The target was a RidA family protein from Streptomyces. Its binding site lay mainly on a helical surface, with adjoining loops at the edges. The structures and binding effects described here, however plausible, were all computed, and none was measured.

Target sequence: MADLTHITGQAPHLPGAVRAGDLIVTSGIVDPAIFQDVPPPSFRDQAQAALAQLLSFVTEAGGSADSVLRVEAYIGRAEDHSEWNEVYTAVWPVPGPARTTVVTSFAIPGIKIEMQAIAVRS

Starting binder, a 70-residue minibinder and the first baseline: DALIAEIREIVRRYRAAGDLGMLRIIGGRAVAFRSEDTGDYRVNIEGRMFAVPADDDDPPADSEVRLVLN

Folding the sequences together gives this model.
Amino acid sequence: MADLTHITGQAPHLPGAVRAGDLIVTSGIVDPAIFQDVPPPSFRDQAQAALAQLLSFVTEAGGSADSVLRVEAYIGRAEDHSEWNEVYTAVWPVPGPARTTVVTSFAIPGIKIEMQAIAVRS
Amino acid sequence: DALIAEIREIVRRYRAAGDLGMLRIIGGRAVAFRSEDTGDYRVNIEGRMFAVPADDDDPPADSEVRLVLN
Repeated sequence: MADLTHITGQAPHLPGAVRAGDLIVTSGIVDPAIFQDVPPPSFRDQAQAALAQLLSFVTEAGGSADSVLRVEAYIGRAEDHSEWNEVYTAVWPVPGPARTTVVTSFAIPGIKIEMQAIAVRS
Repeated sequence: DALIAEIREIVRRYRAAGDLGMLRIIGGRAVAFRSEDTGDYRVNIEGRMFAVPADDDDPPADSEVRLVLN
């Protein structure tokens, strides 16, 4: 049985990442401001804050931005896709990780983007 | 304080890189960007997000660094 390492995340029941051997997977990551009693941040602020948190969890688990294999993102509005591309490509110029982005409704009000990654130790 | 000094250096390097609309990885592990909503510099390091008020001409003061959310 592989030993699991859990990186503390955005809630007690939502680890930032789980590592098994060289494999790192993150939970769905949102802008942590979503959990506060404040107006929801703009799409751009949410995307950048969530991505910063995602990368921090990957790094804490032993990876890096360069060892991210796949990014899955969920956006609330199709209109925000081009701005997500801009934020994303600031971190990963072509070719970058394998990628999926879909439009969806979220379980928690105020979320405009949620994301997760698969990475390897580096 | 060593952490405050590191955050100030990260912000300094982020400002020096230009295009403050872009998120950047600094020093291999810190991630910085500028909030469009508030204008603050945001620095995530070791899972903690810090905010530093924007000052176009001066480096941020130690007392202006605050933890946003763990």

The binder laid its strands across the target helix running from R44 to E60. Binder L23, I25, V31 and F33 supplied nonpolar contact, while its S35, E36 and D37 hydrogen-bonded around target S42 and D45.

The first candidate, with I25L, F33M and E46K, looked likely to bind about as tightly as the baseline. Position 25 let go of target L55, methionine at 33 kept target Q48 but not A49, and position 46 still only grazed target S56. The binder shifted, moving its M22 from target A90 onto Q48, L51 and A52, which may have compensated. The mutations were not kept.

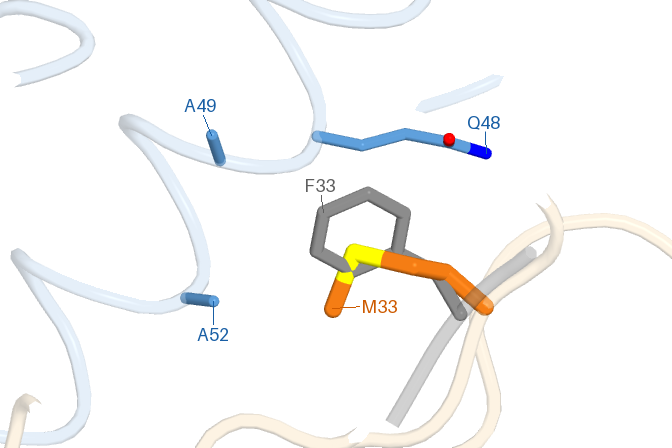
F33M beside target Q48, A49 and A52, with the old side chain gray, the new one orange and target residues blue. Each close-up shows one of several predicted models, with close polar atoms joined by dashes; the description keeps to bonds found in a majority of the models.

The binder with F33N and E36Q was expected to bind far less avidly. It could not be placed reliably, so its contacts were unknown. Asparagine put a small polar group where a ring had covered target Q48 and A49, and glutamine removed a charge beside target R44; either could have mattered.

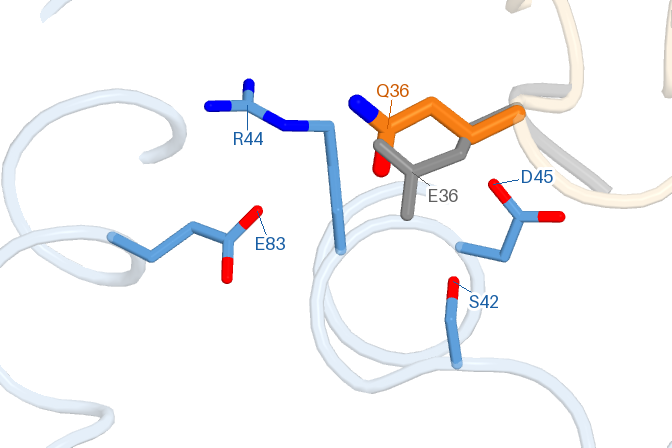
E36Q with target S42, R44, D45 and E83.

With F33L, S35A and N44M, predicted recognition was much poorer, and no dependable arrangement emerged. Alanine lacked the hydroxyl that had bonded to target D45, methionine could not reproduce the asparagine's bond to target S56, and leucine offered less surface than the ring.

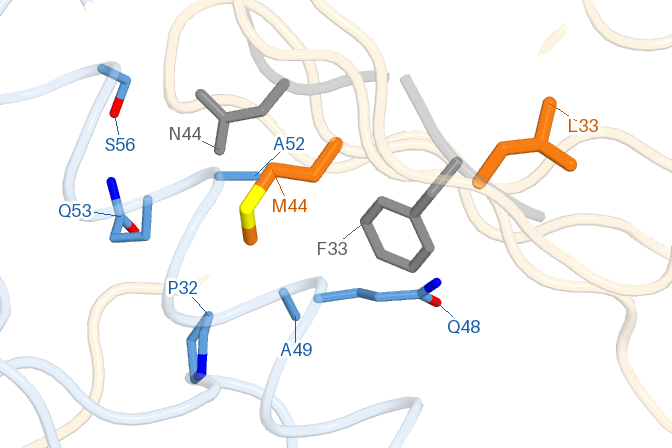
N44M and F33L with target P32, Q48, A49, A52, Q53 and S56.

Taken together, R34M, D37E and M49R seemed likely to loosen binding greatly. The longer acid at 37 reached target P41 and still bonded to the S42 backbone, but lost its bonds to the S42 side chain and D45, suggesting that aspartate fitted this loop better. Position 49 moved from target A49 to P32, and 34 stayed marginal.

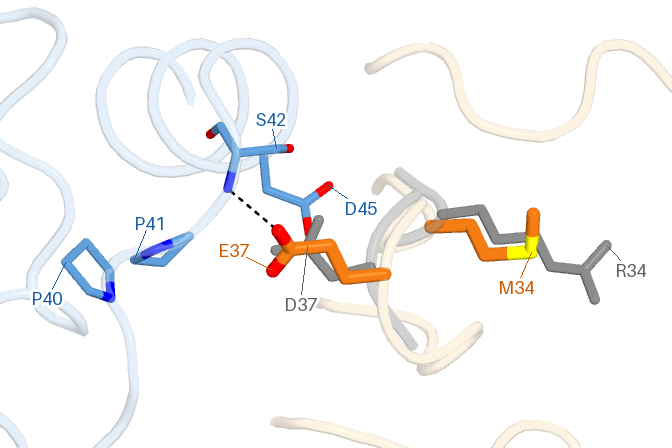
D37E and R34M with target P40, P41, S42 and D45.

The candidate carrying L23Q, F33L and E36D was predicted to bind far less avidly, and its position was uncertain. Glutamine brought an amide to a spot against target L51, where leucine had suited the nonpolar surroundings. The ring at 33 was gone too, and the shorter acid at 36 might not have reached target S42.

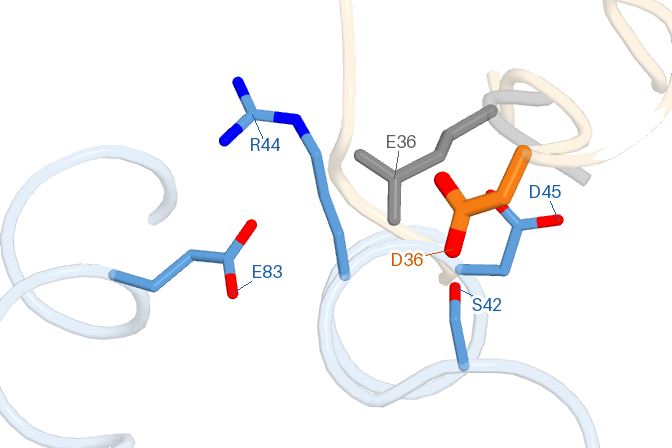
E36D, overlaid on the baseline's pose, with target S42, R44, D45 and E83.

In the E36R, N44F and M49F variant, modelled recognition was poorer. Arginine at 36 lost the bond to target S42 and set a positive charge beside target R44. Phenylalanine at 44 traded the bond to target S56 for broader contact over P32, A49, A52 and Q53, while position 49 left target A49 for P32. Charge repulsion was a plausible cost, though it was not isolated.

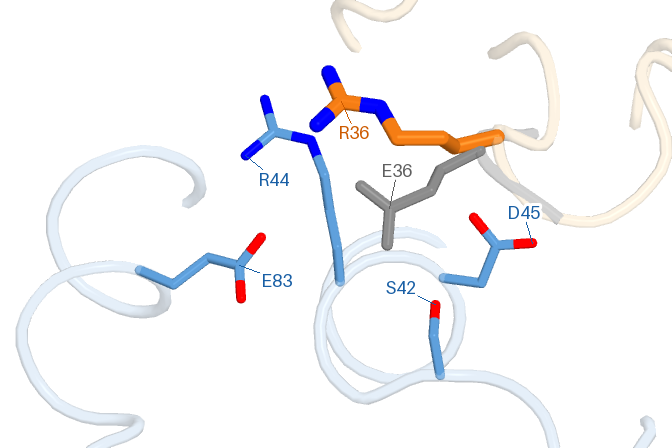
E36R with target S42, R44, D45 and E83.

As a set, E36T, M49I and L69Y pointed to much weaker predicted binding, with no trustworthy model of the complex. Threonine lacked glutamate's reach and charge near target S42 and R44. The other mutations reshaped side chains that had rested on target A49 and P32, so the cause stayed open.

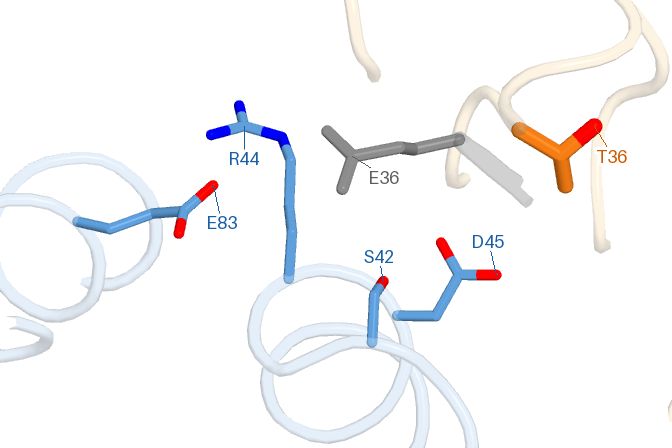
E36T, overlaid on the baseline's pose, with target S42, R44, D45 and E83.

The binder with F33H, S35K and G47M was expected to bind far less avidly and found no clear placement. Glycine's backbone had bonded to target Q53 and S56, a close approach that a side chain might obstruct. Histidine made the ring at 33 more polar, and lysine replaced the compact hydroxyl that had engaged target D45.

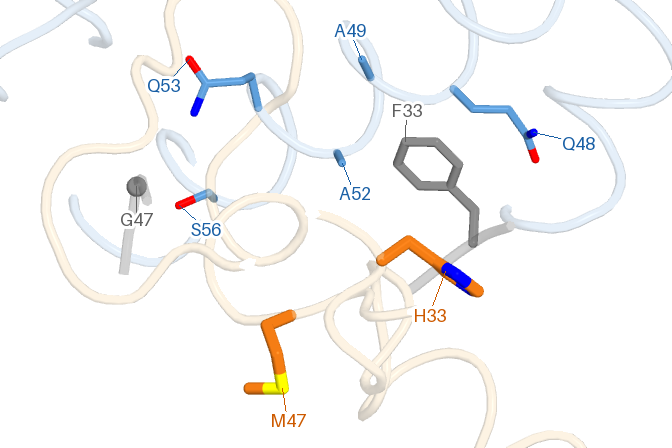
G47M and F33H, overlaid on the baseline's pose, with target Q48, A49, A52, Q53 and S56.

With N44F, E46I and R48K, predicted recognition was better, and this candidate became the baseline. Where asparagine had touched target A52 and bonded to S56, the ring spread over P32, A49, A52 and Q53, a patch of small nonpolar surfaces well suited to it. Binder I46 and K48 only brushed the helix. The ring was the likeliest contributor, but it had made the same contacts in the poorer variant with E36R and M49F, so it did not guarantee a gain.

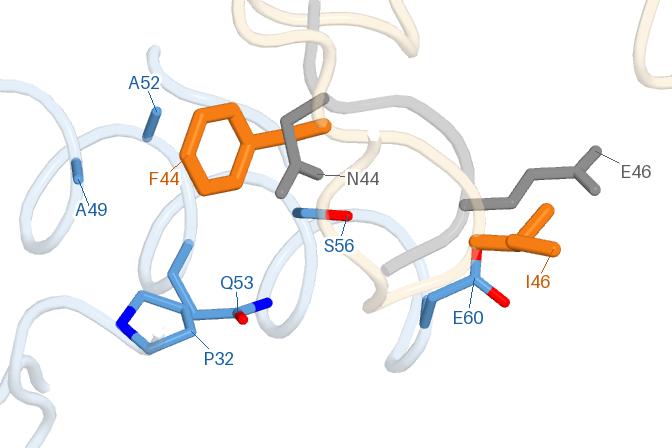
N44F and E46I with target P32, A49, A52, Q53, S56 and E60.

In combination, E36K, I45L and N70A looked likely to bind much less tightly than this baseline. Lysine formed a salt bridge with target E83 but, like arginine earlier, lost the S42 bond and faced the positive charge of target R44. Position 70 also left target Q10, and 45 lost its faint touch on target S56. The new bridge apparently did not cover the losses.

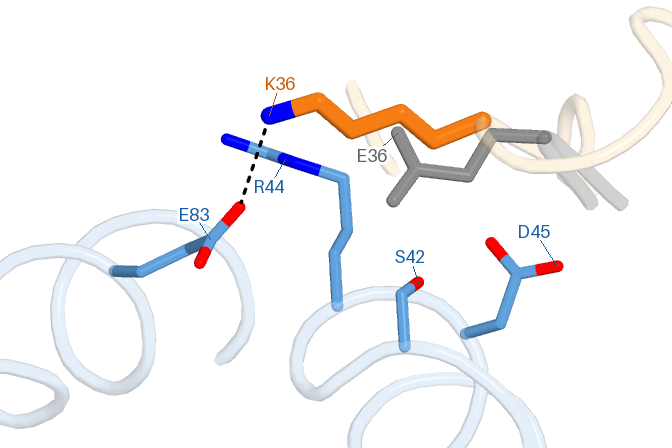
E36K with target S42, R44, D45 and E83.

The binder with G21S and I46R was predicted to bind more avidly and became the baseline. Serine kept the backbone bond to target R44 but lost the one to Q48, and arginine, like isoleucine, merely skimmed target S56 and E60. Those contacts did not explain the gain. Elsewhere, binder I25 regained target L55, lost in the previous baseline, and binder V68 met target Q36.

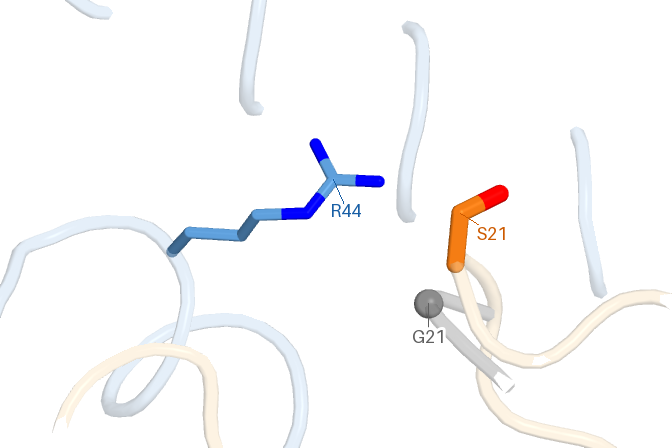
G21S with target R44.

In the F33I, I45A and L69R variant, computed recognition was much poorer. Isoleucine kept target Q48 and A49 but no longer reached D45, and alanine lost a light touch on target S56. Hydrogen bonds from binder S21, L23 and E36 to target R44, Q48 and S42 also vanished, despite a new backbone bond from binder R69 to target Q36. The ring may have helped seat the neighbouring loops.

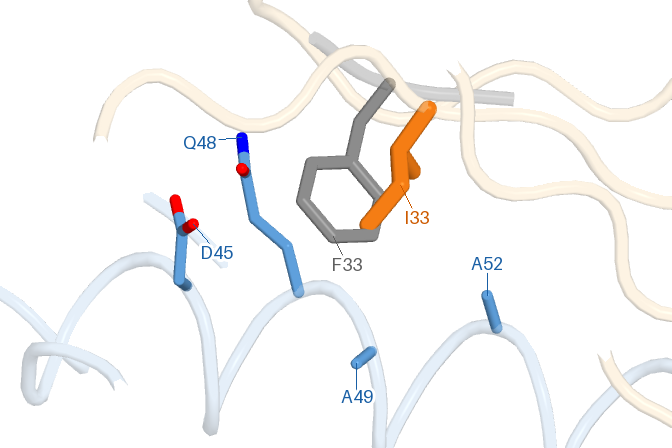
F33I with target D45, Q48, A49 and A52.

Together, L23F, F44L and I45V were likely to weaken binding greatly, and the model could not settle on an interface. Leucine at 23 had nestled among target L51, A52 and V91, where a ring might be too bulky. Leucine at 44 offered less area for the patch beside target P32, while position 45 had been peripheral.

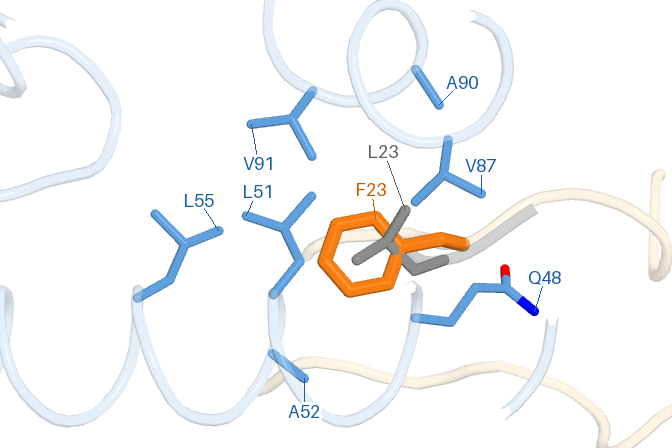
L23F with target Q48, L51, A52, L55, V87, A90 and V91.

The candidate with F33P and R34H was expected to bind far less avidly, with no reliable docking. Proline removed the ring over target D45, Q48 and A49 and, lacking a backbone NH, probably disturbed the strand. Binder R34 had only grazed target Q48.

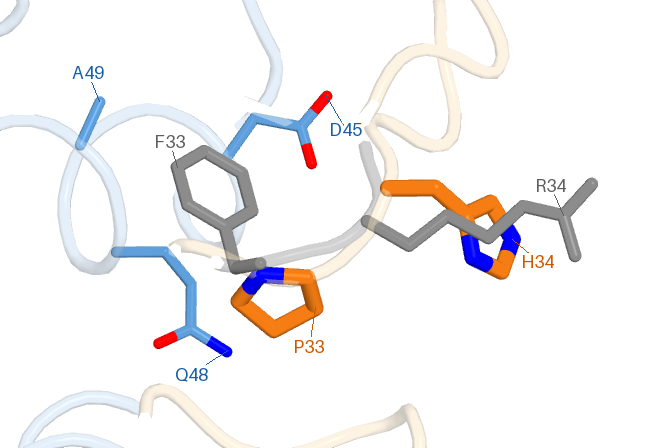
F33P and R34H with target D45, Q48 and A49.

With I25V, D37E and R42H, predicted recognition was much poorer and the arrangement was left in doubt. Valine shortened the side chain against target L55, glutamate again lengthened the one beside target S42, and histidine was unlikely to preserve the salt bridge from binder R42 to target D31.

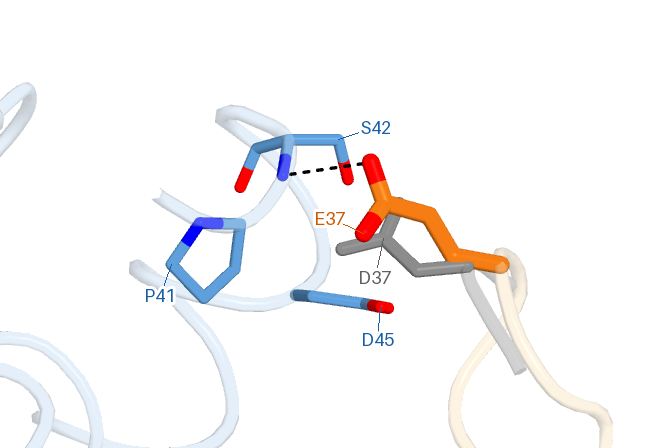
D37E with target P41, S42 and D45.

Combined, L23F, D37N and F44L seemed likely to bind much less tightly, again without a credible placement. Asparagine removed a negative charge near target D45, which might have eased repulsion. But L23F and F44L had already appeared together in a much poorer candidate, so little could be concluded about position 37.

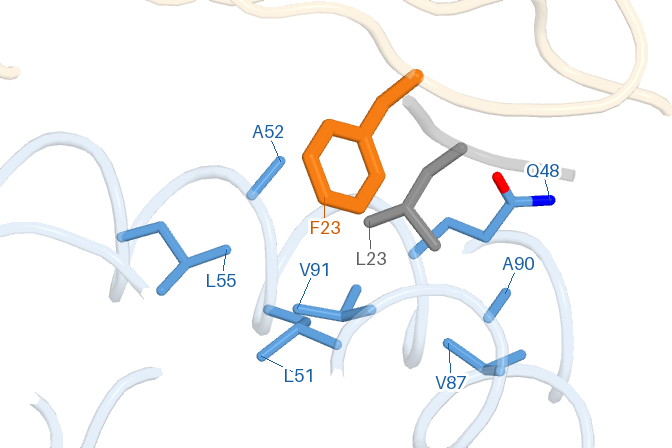
L23F with target Q48, L51, A52, L55, V87, A90 and V91.

The binder with F44R and G47K was predicted to bind less avidly. Its arginine lay along target A52, Q53 and S56 but left P32 and A49, and its lysine gained a salt bridge with target E60 while giving up the backbone bonds to Q53 and S56. The charge pair apparently could not replace that close fit.

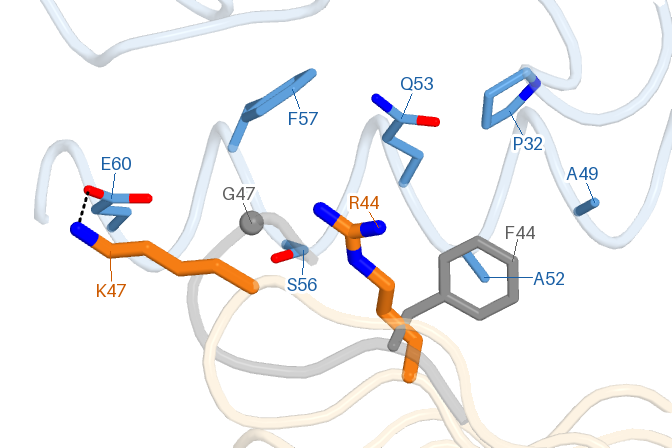
F44R and G47K with target P32, A49, A52, Q53, S56, F57 and E60.

The best design overall was the baseline carrying G21S, N44F, E46R and R48K. It was predicted to bind far better than the start, with a confidently modelled interface.

Final sequence: DALIAEIREIVRRYRAAGDLSMLRIIGGRAVAFRSEDTGDYRVFIRGKMFAVPADDDDPPADSEVRLVLN

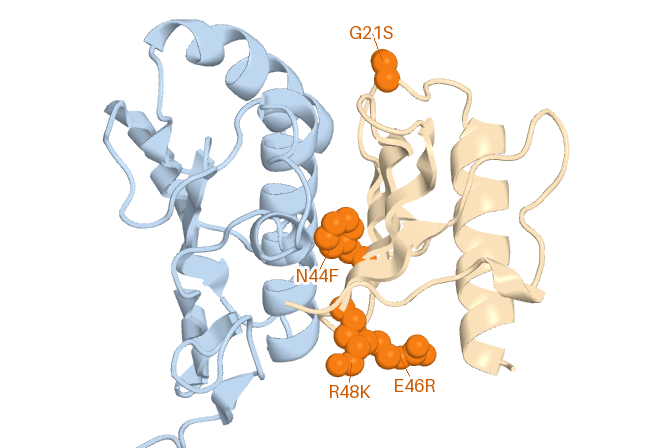
The final complex, with the target pale blue, the binder pale orange and side chains that differ from the start as orange spheres.

Since mutations always came in groups, the preferences at single positions remained inferences. The predictions favored nonpolar cover along the target helix: aliphatic binder L23, I25 and V31 around target L51, A52 and L55, and phenylalanines at 33, over target D45, Q48 and A49, and at 44, over target P32, A49, A52 and Q53. Position 33 tolerated methionine in a shifted arrangement, but every other replacement accompanied a large predicted loss.

At the edges, the predictions favored keeping binder S35, E36 and D37 for hydrogen bonds around target S42 and D45, R42 opposite target D31, and glycine at 47 for a close backbone approach to target Q53 and S56. Binder position 46 accepted varied side chains. The changes to avoid were a positive charge at 36, a longer acid at 37, a bulky or polar residue at 23, and trading established hydrogen bonds for a peripheral salt bridge.